User: The target is a helix-turn-helix protein from Bacillota.

Target sequence: MQMNLKELLEKEGKSVYWLKHETNISHGTIYKMVNNETKMISFDNLEKICKALKCTPNDVFGYKV

Starting nanobody sequence: QVQLQESGGGLVQAGGSLRLSCTTSGFTSSILMESWFRQAPGEEREFVGAIDKSSGRTYYADSVKGRFTISRDNAKNTFYLQMNSLKTEDTAVYYCAALSVFTDEGGRRYLAMYWGQGTQVTVSS

Co-folded model of the target and the binder:
Amino acid sequence: MQMNLKELLEKEGKSVYWLKHETNISHGTIYKMVNNETKMISFDNLEKICKALKCTPNDVFGYKV
Amino acid sequence: QVQLQESGGGLVQAGGSLRLSCTTSGFTSSILMESWFRQAPGEEREFVGAIDKSSGRTYYADSVKGRFTISRDNAKNTFYLQMNSLKTEDTAVYYCAALSVFTDEGGRRYLAMYWGQGTQVTVSS
Repeated sequence: MQMNLKELLEKEGKSVYWLKHETNISHGTIYKMVNNETKMISFDNLEKICKALKCTPNDVFGYKV
Repeated sequence: QVQLQESGGGLVQAGGSLRLSCTTSGFTSSILMESWFRQAPGEEREFVGAIDKSSGRTYYADSVKGRFTISRDNAKNTFYLQMNSLKTEDTAVYYCAALSVFTDEGGRRYLAMYWGQGTQVTVSS
């Protein structure tokens, strides 16, 4: 599943570990998201990520390129 | 069972045109976005363009903007990539994809991306 999560974390200077703490999503799940290895994401997890990074779902999926 | 199937790939001369098709089937819930990606040998898969199903708004990578157009035919469950002014750099396997909502038995909602198998486009000089 193509997401801009790696780029968003790098932009904010944040780690996967930081995001795990902010969202309470497992480290393994976040690692797969960062590497575009997930098949799907729950709306709950998407909301948690967007709140932690102060961004929108559109920022995560990145179709503006 | 969800399926996406690309067609229309082939060999074309530089400066030429080609239209790719992607037929979707087996979706039981809403498709949100329909998109095209490509992968050249030894490169990472890259975004080409997308269409938002609800608004019809289209999005393109800078490398194809002005040359490629995405459209859809709702009656046929098919969306298209029209490729004009093709360059040798456009040589790649082209994949269609759909971003869709999936709801499990407990009513929990997910975003899932589904992929086609790919179709080869070769642009000769």

Expert: Every structure and change in binding discussed here is a computed prediction, not a measurement.

User: Numbering sequentially along each chain, the first variant is Arg109Trp+Tyr110Thr, in the binder's CDR3 loop. The starting design has no reliable placement on the target, so the old contacts are unknown. What is the net effect on binding?

Expert: A predicted net loss. The variant cannot be placed reliably either, and neither swap can be blamed individually. The starting sequence remains the working design.

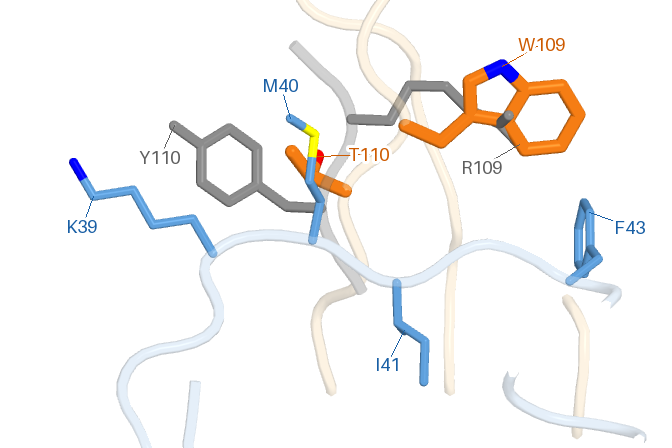
Arg109Trp+Tyr110Thr, with the old binder laid onto the new pose, shows old side chains in gray, new ones in orange and target Lys39, Met40, Ile41 and Phe43 in blue. Here and below, any dashes link polar atoms that lie close in one sampled model; the discussion ignores those that don't recur across predictions.

User: Say what Met113Tyr, at another CDR3 position with unknown contacts, does to the interaction.

Expert: It loosens the predicted interaction. The binding geometry stays uncertain, so no contact explains why.

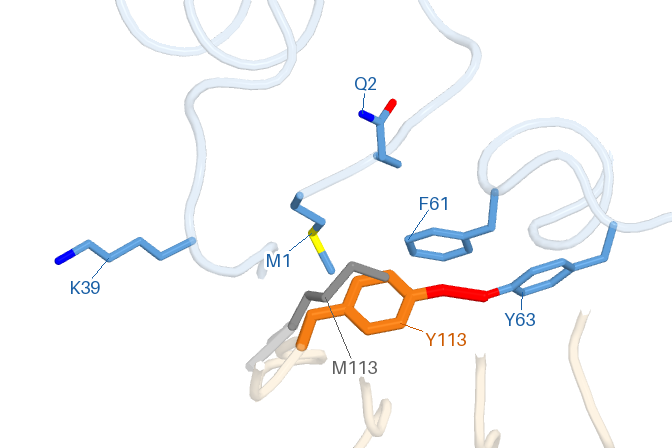
Met113Tyr is shown with target Met1, Gln2, Lys39, Phe61 and Tyr63.

User: Binder Tyr110 has no established partners either. Is the Tyr110His variant going to bind worse?

Expert: Yes, it is predicted to bind worse. Histidine offers a smaller, more polar ring, but without a dependable complex there is no telling whether that is the cause.

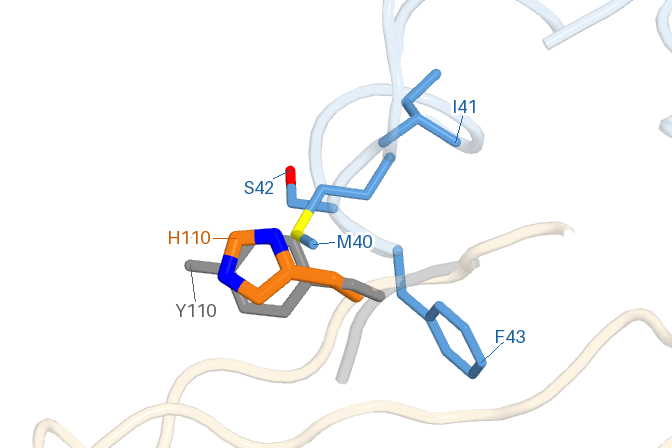
Tyr110His is shown with target Met40, Ile41, Ser42 and Phe43.

User: What is the net effect of Ala112Gly in CDR3, where the alanine's contacts are also unresolved?

Expert: A net loss in computed binding, with the placement still in doubt. Glycine may make the loop more flexible and costlier to order, though that is only an inference from general chemistry.

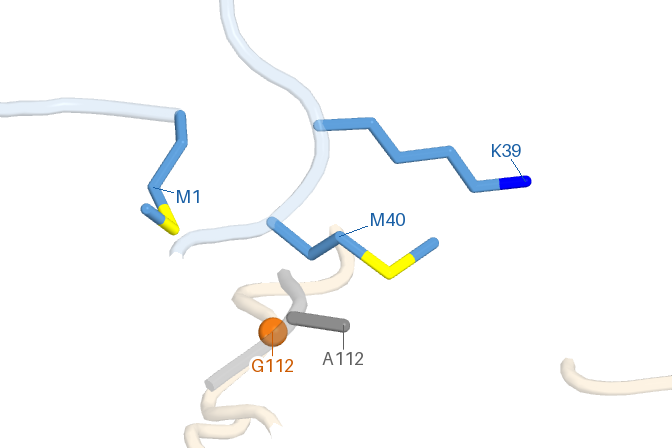
Ala112Gly is shown with target Met1, Lys39 and Met40.

User: Back at binder Met113, with its unknown contacts, say what Met113Gln does.

Expert: It tightens the predicted interaction, and this variant becomes the working design. The nanobody now takes a well-defined position. Its Gln113 rests against target Met1 and hydrogen-bonds to the backbone of target Gln2, while its own backbone bonds to that of target Lys39. Glutamine is about as long as methionine but ends in an amide, which probably supplies a polar anchor at the target's N-terminus.

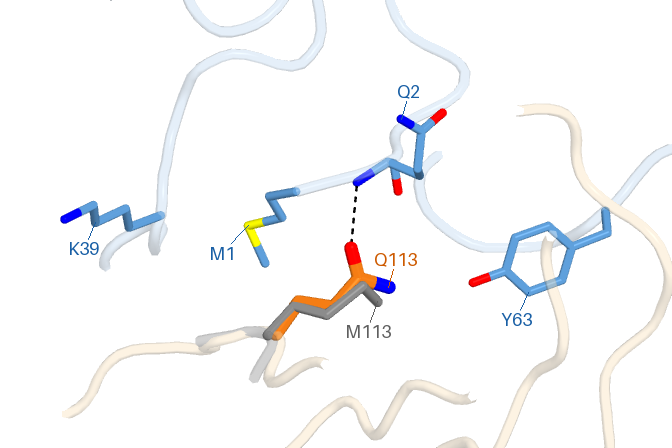
Met113Gln is shown with target Met1, Gln2, Lys39 and Tyr63.

User: Gln113Phe puts an aromatic ring where the glutamine meets target Met1, Gln2 and Lys39. Is this variant going to bind worse?

Expert: Yes, far worse in the prediction, and the defined placement disappears. Phenylalanine's side chain cannot replace the hydrogen bond to target Gln2, and its bulk may also fit poorly.

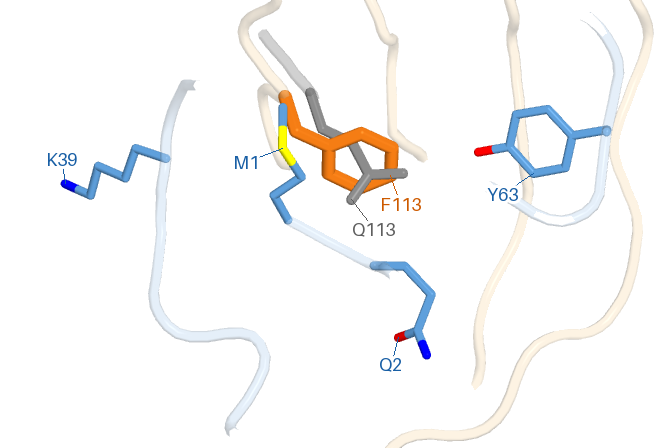
Gln113Phe is shown with target Met1, Gln2, Lys39 and Tyr63.

User: Leu99 in CDR3 lies against Phe61, in a target helix. What is the net effect of Leu99Tyr?

Expert: A net loss in modelled binding. The tyrosine keeps the contact with target Phe61 and reaches target Met1, which binder Leu111 now touches too. The added contacts do not explain the loss, but a compact aliphatic side chain may suit this spot better than a rigid ring.

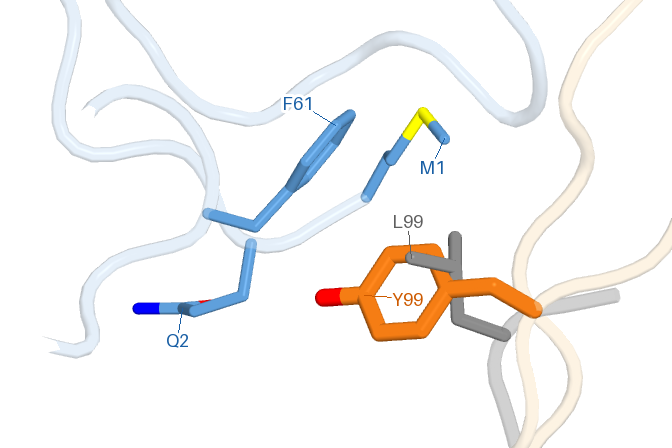
Leu99Tyr is shown with target Met1, Gln2 and Phe61.

User: Say what Leu99Trp does, replacing that same leucine beside target Phe61.

Expert: It is expected to loosen the interaction. Tryptophan touches target Met1 and Phe61 and hydrogen-bonds to target Tyr63. Both aromatic swaps add contacts yet fare worse, which suggests that leucine's size and shape matter more than extra reach.

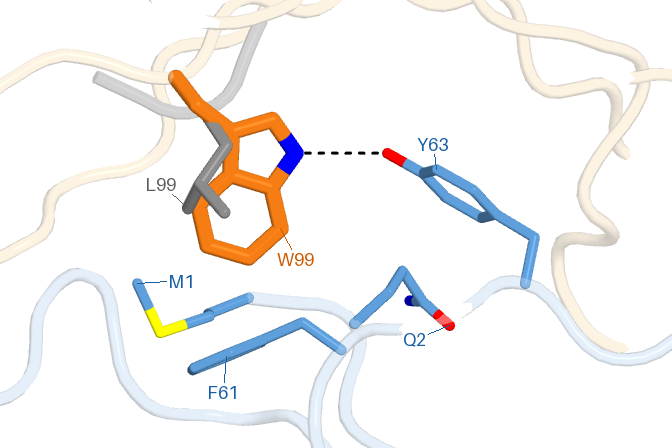
Leu99Trp is shown with target Met1, Gln2, Phe61 and Tyr63.

User: Ser35 in CDR1 only grazes target Tyr63, while Arg109 in CDR3 leans on target Phe43 and shares a backbone hydrogen bond with it. Is Ser35Val+Arg109Thr going to bind worse?

Expert: Yes, predicted binding is far worse, with no trustworthy placement left. Threonine could in principle keep the backbone bond, but may be too short to cover target Phe43. Valine might instead crowd the space around the serine's position. The two effects cannot be separated.

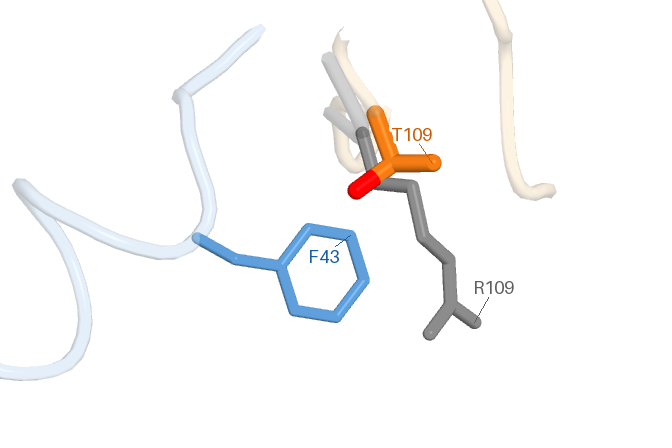
The Arg109Thr swap is shown with target Phe43.

User: Tyr59 in CDR2 brushes target Tyr63 and Lys64. What is the net effect of Tyr59Trp+Arg109Trp, which also replaces the arginine on target Phe43?

Expert: A predicted net loss, and the complex is too uncertain to assign new contacts. Every variant that replaces binder Arg109 has fared worse, but each carries another swap, so the arginine's importance is only suggested.

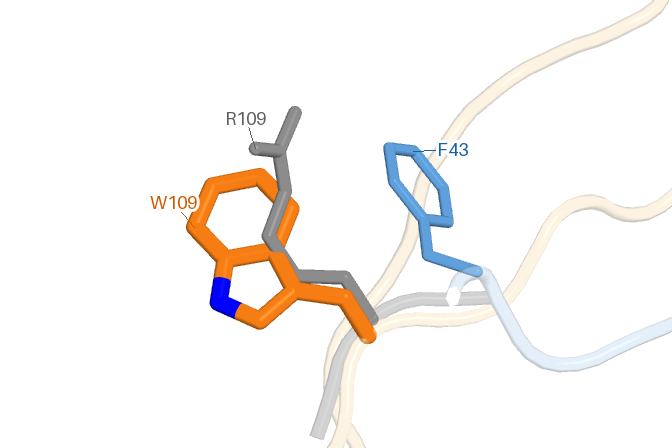
The Arg109Trp swap is shown with target Phe43.

User: Say what Gln113Leu does, replacing the binder's link to target Met1, Gln2 and Lys39.

Expert: It loosens the modelled interaction and leaves the nanobody without a clear position. Leucine is close to glutamine in size, so bulk alone is an unlikely explanation. Methionine, tyrosine, phenylalanine and leucine all lack the amide, which points to its hydrogen bonding as the useful feature.

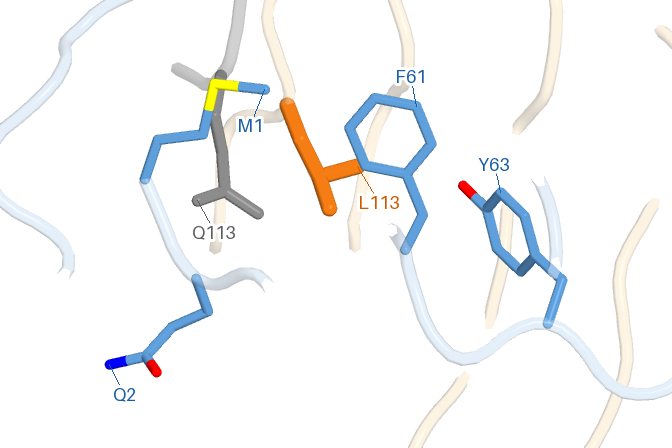
Gln113Leu is shown with target Met1, Gln2, Phe61 and Tyr63.

User: Met33 in CDR1 sits against Tyr63, in the target's C-terminal tail. Is Met33Val going to bind worse?

Expert: Yes, worse by prediction. Valine still touches target Tyr63, so no lost partner accounts for it. The longer, flexible methionine may simply mould to the ring better.

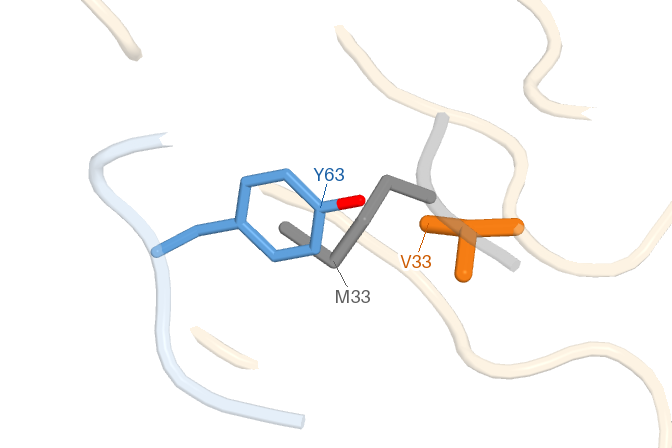
Met33Val is shown with target Tyr63.

User: Phe102 in CDR3 contacts Met40 on the target's strand. What is the net effect of Phe102Tyr?

Expert: A large net gain in predicted binding, so the working design now carries Phe102Tyr+Met113Gln. The tyrosine keeps the contact with target Met40. Elsewhere, binder Tyr59 gains a hydrogen bond to target Asn58 and settles against target Lys64. The added hydroxyl has no evident target partner, so the benefit may be indirect, perhaps through a small shift in how the nanobody sits.

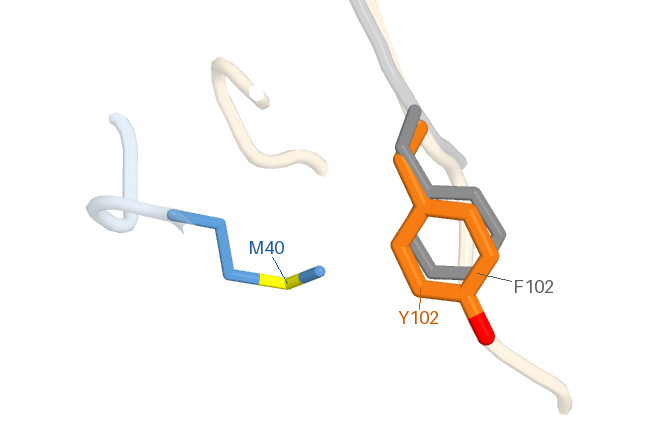
Phe102Tyr is shown with target Met40.

User: Binder Tyr110 lies along target Met40, Ile41 and Ser42. Say what Tyr110Phe does.

Expert: It loosens the computed interaction. Phenylalanine touches the same residues, but the backbone hydrogen bond between binder Gln113 and target Lys39 is lost. The hydroxyl may help keep CDR3 aligned with the strand, and the earlier loss with histidine suggests that not just any polar ring will do.

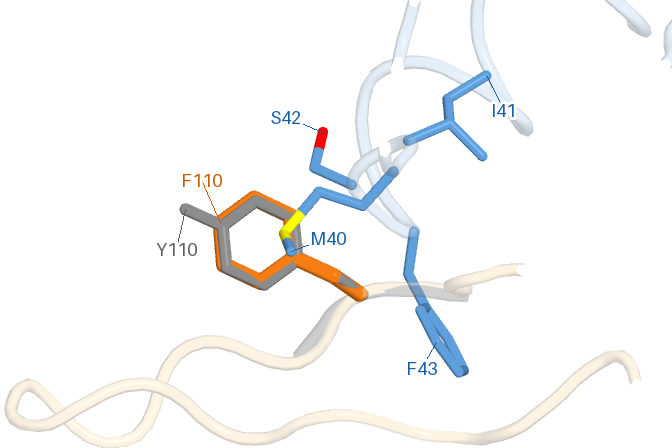
Tyr110Phe is shown with target Met40, Ile41, Ser42 and Phe43.

User: In CDR3, Val101 touches target Phe43, while Leu111 touches target Phe43 and Phe61 and pairs its backbone with target Ile41. Is Val101Ile+Leu111Tyr going to bind worse?

Expert: No, it is predicted to bind better, and both swaps join the working design. Binder Ile101 stays on target Phe43. Binder Tyr111 keeps the leucine's contacts and backbone bond while adding packing against target Ile41 and Leu46, and binder Tyr59 now reaches target Val65. The larger side chains probably fill this hydrophobic patch more completely, though neither swap can take the credit alone.

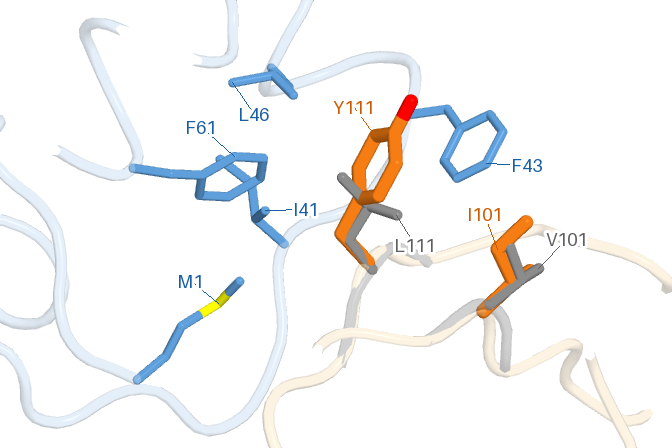
Val101Ile+Leu111Tyr is shown with target Met1, Ile41, Phe43, Leu46 and Phe61.

User: Arg108 in CDR3 makes no lasting contact with the target. What is the net effect of Arg108Lys?

Expert: Essentially no net effect is predicted. Lysine only skims target Ser42, and exchanging one positive side chain for another at the rim probably changes little. The working design keeps arginine.

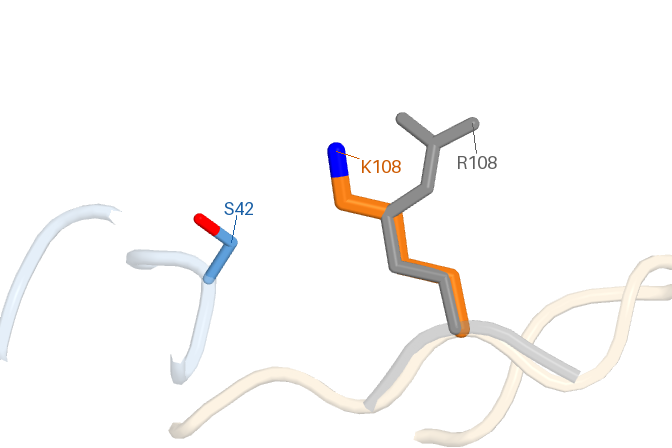
Arg108Lys is shown with target Ser42.

User: Binder Ala112 rests on target Met40. Say what Ala112Tyr does.

Expert: It greatly loosens the predicted interaction, and the nanobody can no longer be placed with confidence. The alanine lies between binder residues whose backbones bond to the target, so a large ring may push the chains apart. Glycine also fares worse in the starting design, suggesting that a methyl group is about the size that fits.

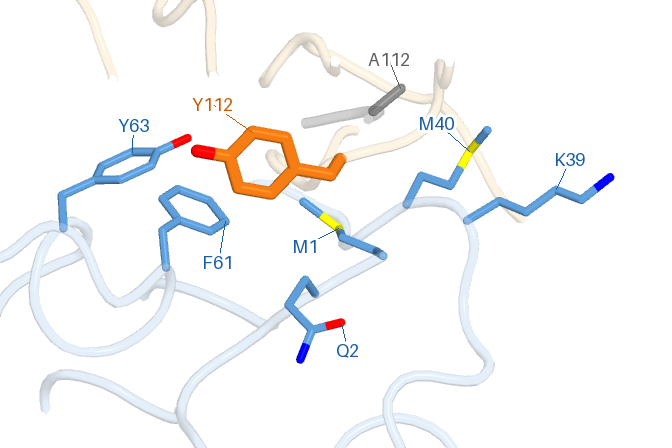
The Ala112Tyr variant, laid onto the earlier design's pose, is shown with target Met1, Gln2, Lys39, Met40, Phe61 and Tyr63.

User: Which design is best overall?

Expert: The one carrying Val101Ile+Phe102Tyr+Leu111Tyr+Met113Gln. It is predicted to bind far better than the start, with a confidently modelled interface.

Final sequence: QVQLQESGGGLVQAGGSLRLSCTTSGFTSSILMESWFRQAPGEEREFVGAIDKSSGRTYYADSVKGRFTISRDNAKNTFYLQMNSLKTEDTAVYYCAALSIYTDEGGRRYYAQYWGQGTQVTVSS

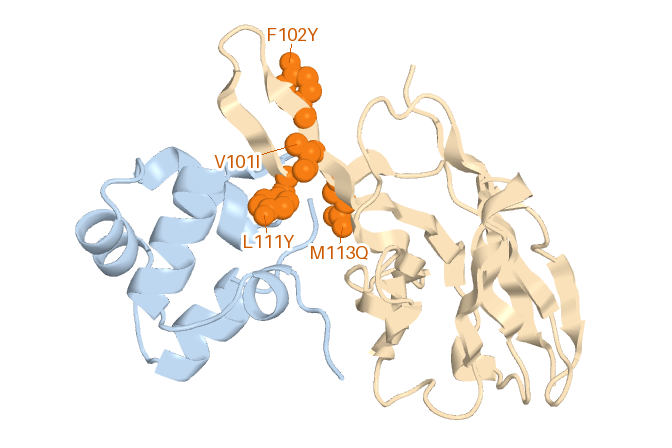
The whole final complex shows the target in pale blue and the binder in pale orange, with side chains that differ from the start as orange spheres.

User: What does this target want from a binder?

Expert: The predictions favor a CDR3 that runs along the target's strand, with binder residues 109, 111 and 113 making backbone hydrogen bonds to target Phe43, Ile41 and Lys39, respectively. Along that stretch they prefer tyrosine at 110, a small alanine at 112, and glutamine at 113 to bond with the backbone of target Gln2.

They also favor binder Tyr102 on target Met40, and binder Ile101 and Tyr111 together, alongside Leu99, on the hydrophobic patch around target Phe43 and Phe61. Binder Met33, Phe47, Ala50 and Tyr59 gather around target Tyr63, and framework Phe37 and Trp115 meet target Gln2, though of these only Met33 is varied alone.

In the binder, the predictions argue against hydrophobic or aromatic residues at 113, glycine or a large ring at 112, bulky aromatics at 99, valine at 33, phenylalanine or histidine at 110 and, less certainly, replacing Arg109. Added contacts alone do not ensure better predicted binding, since the side chain's size and polarity also appear to need to match the site.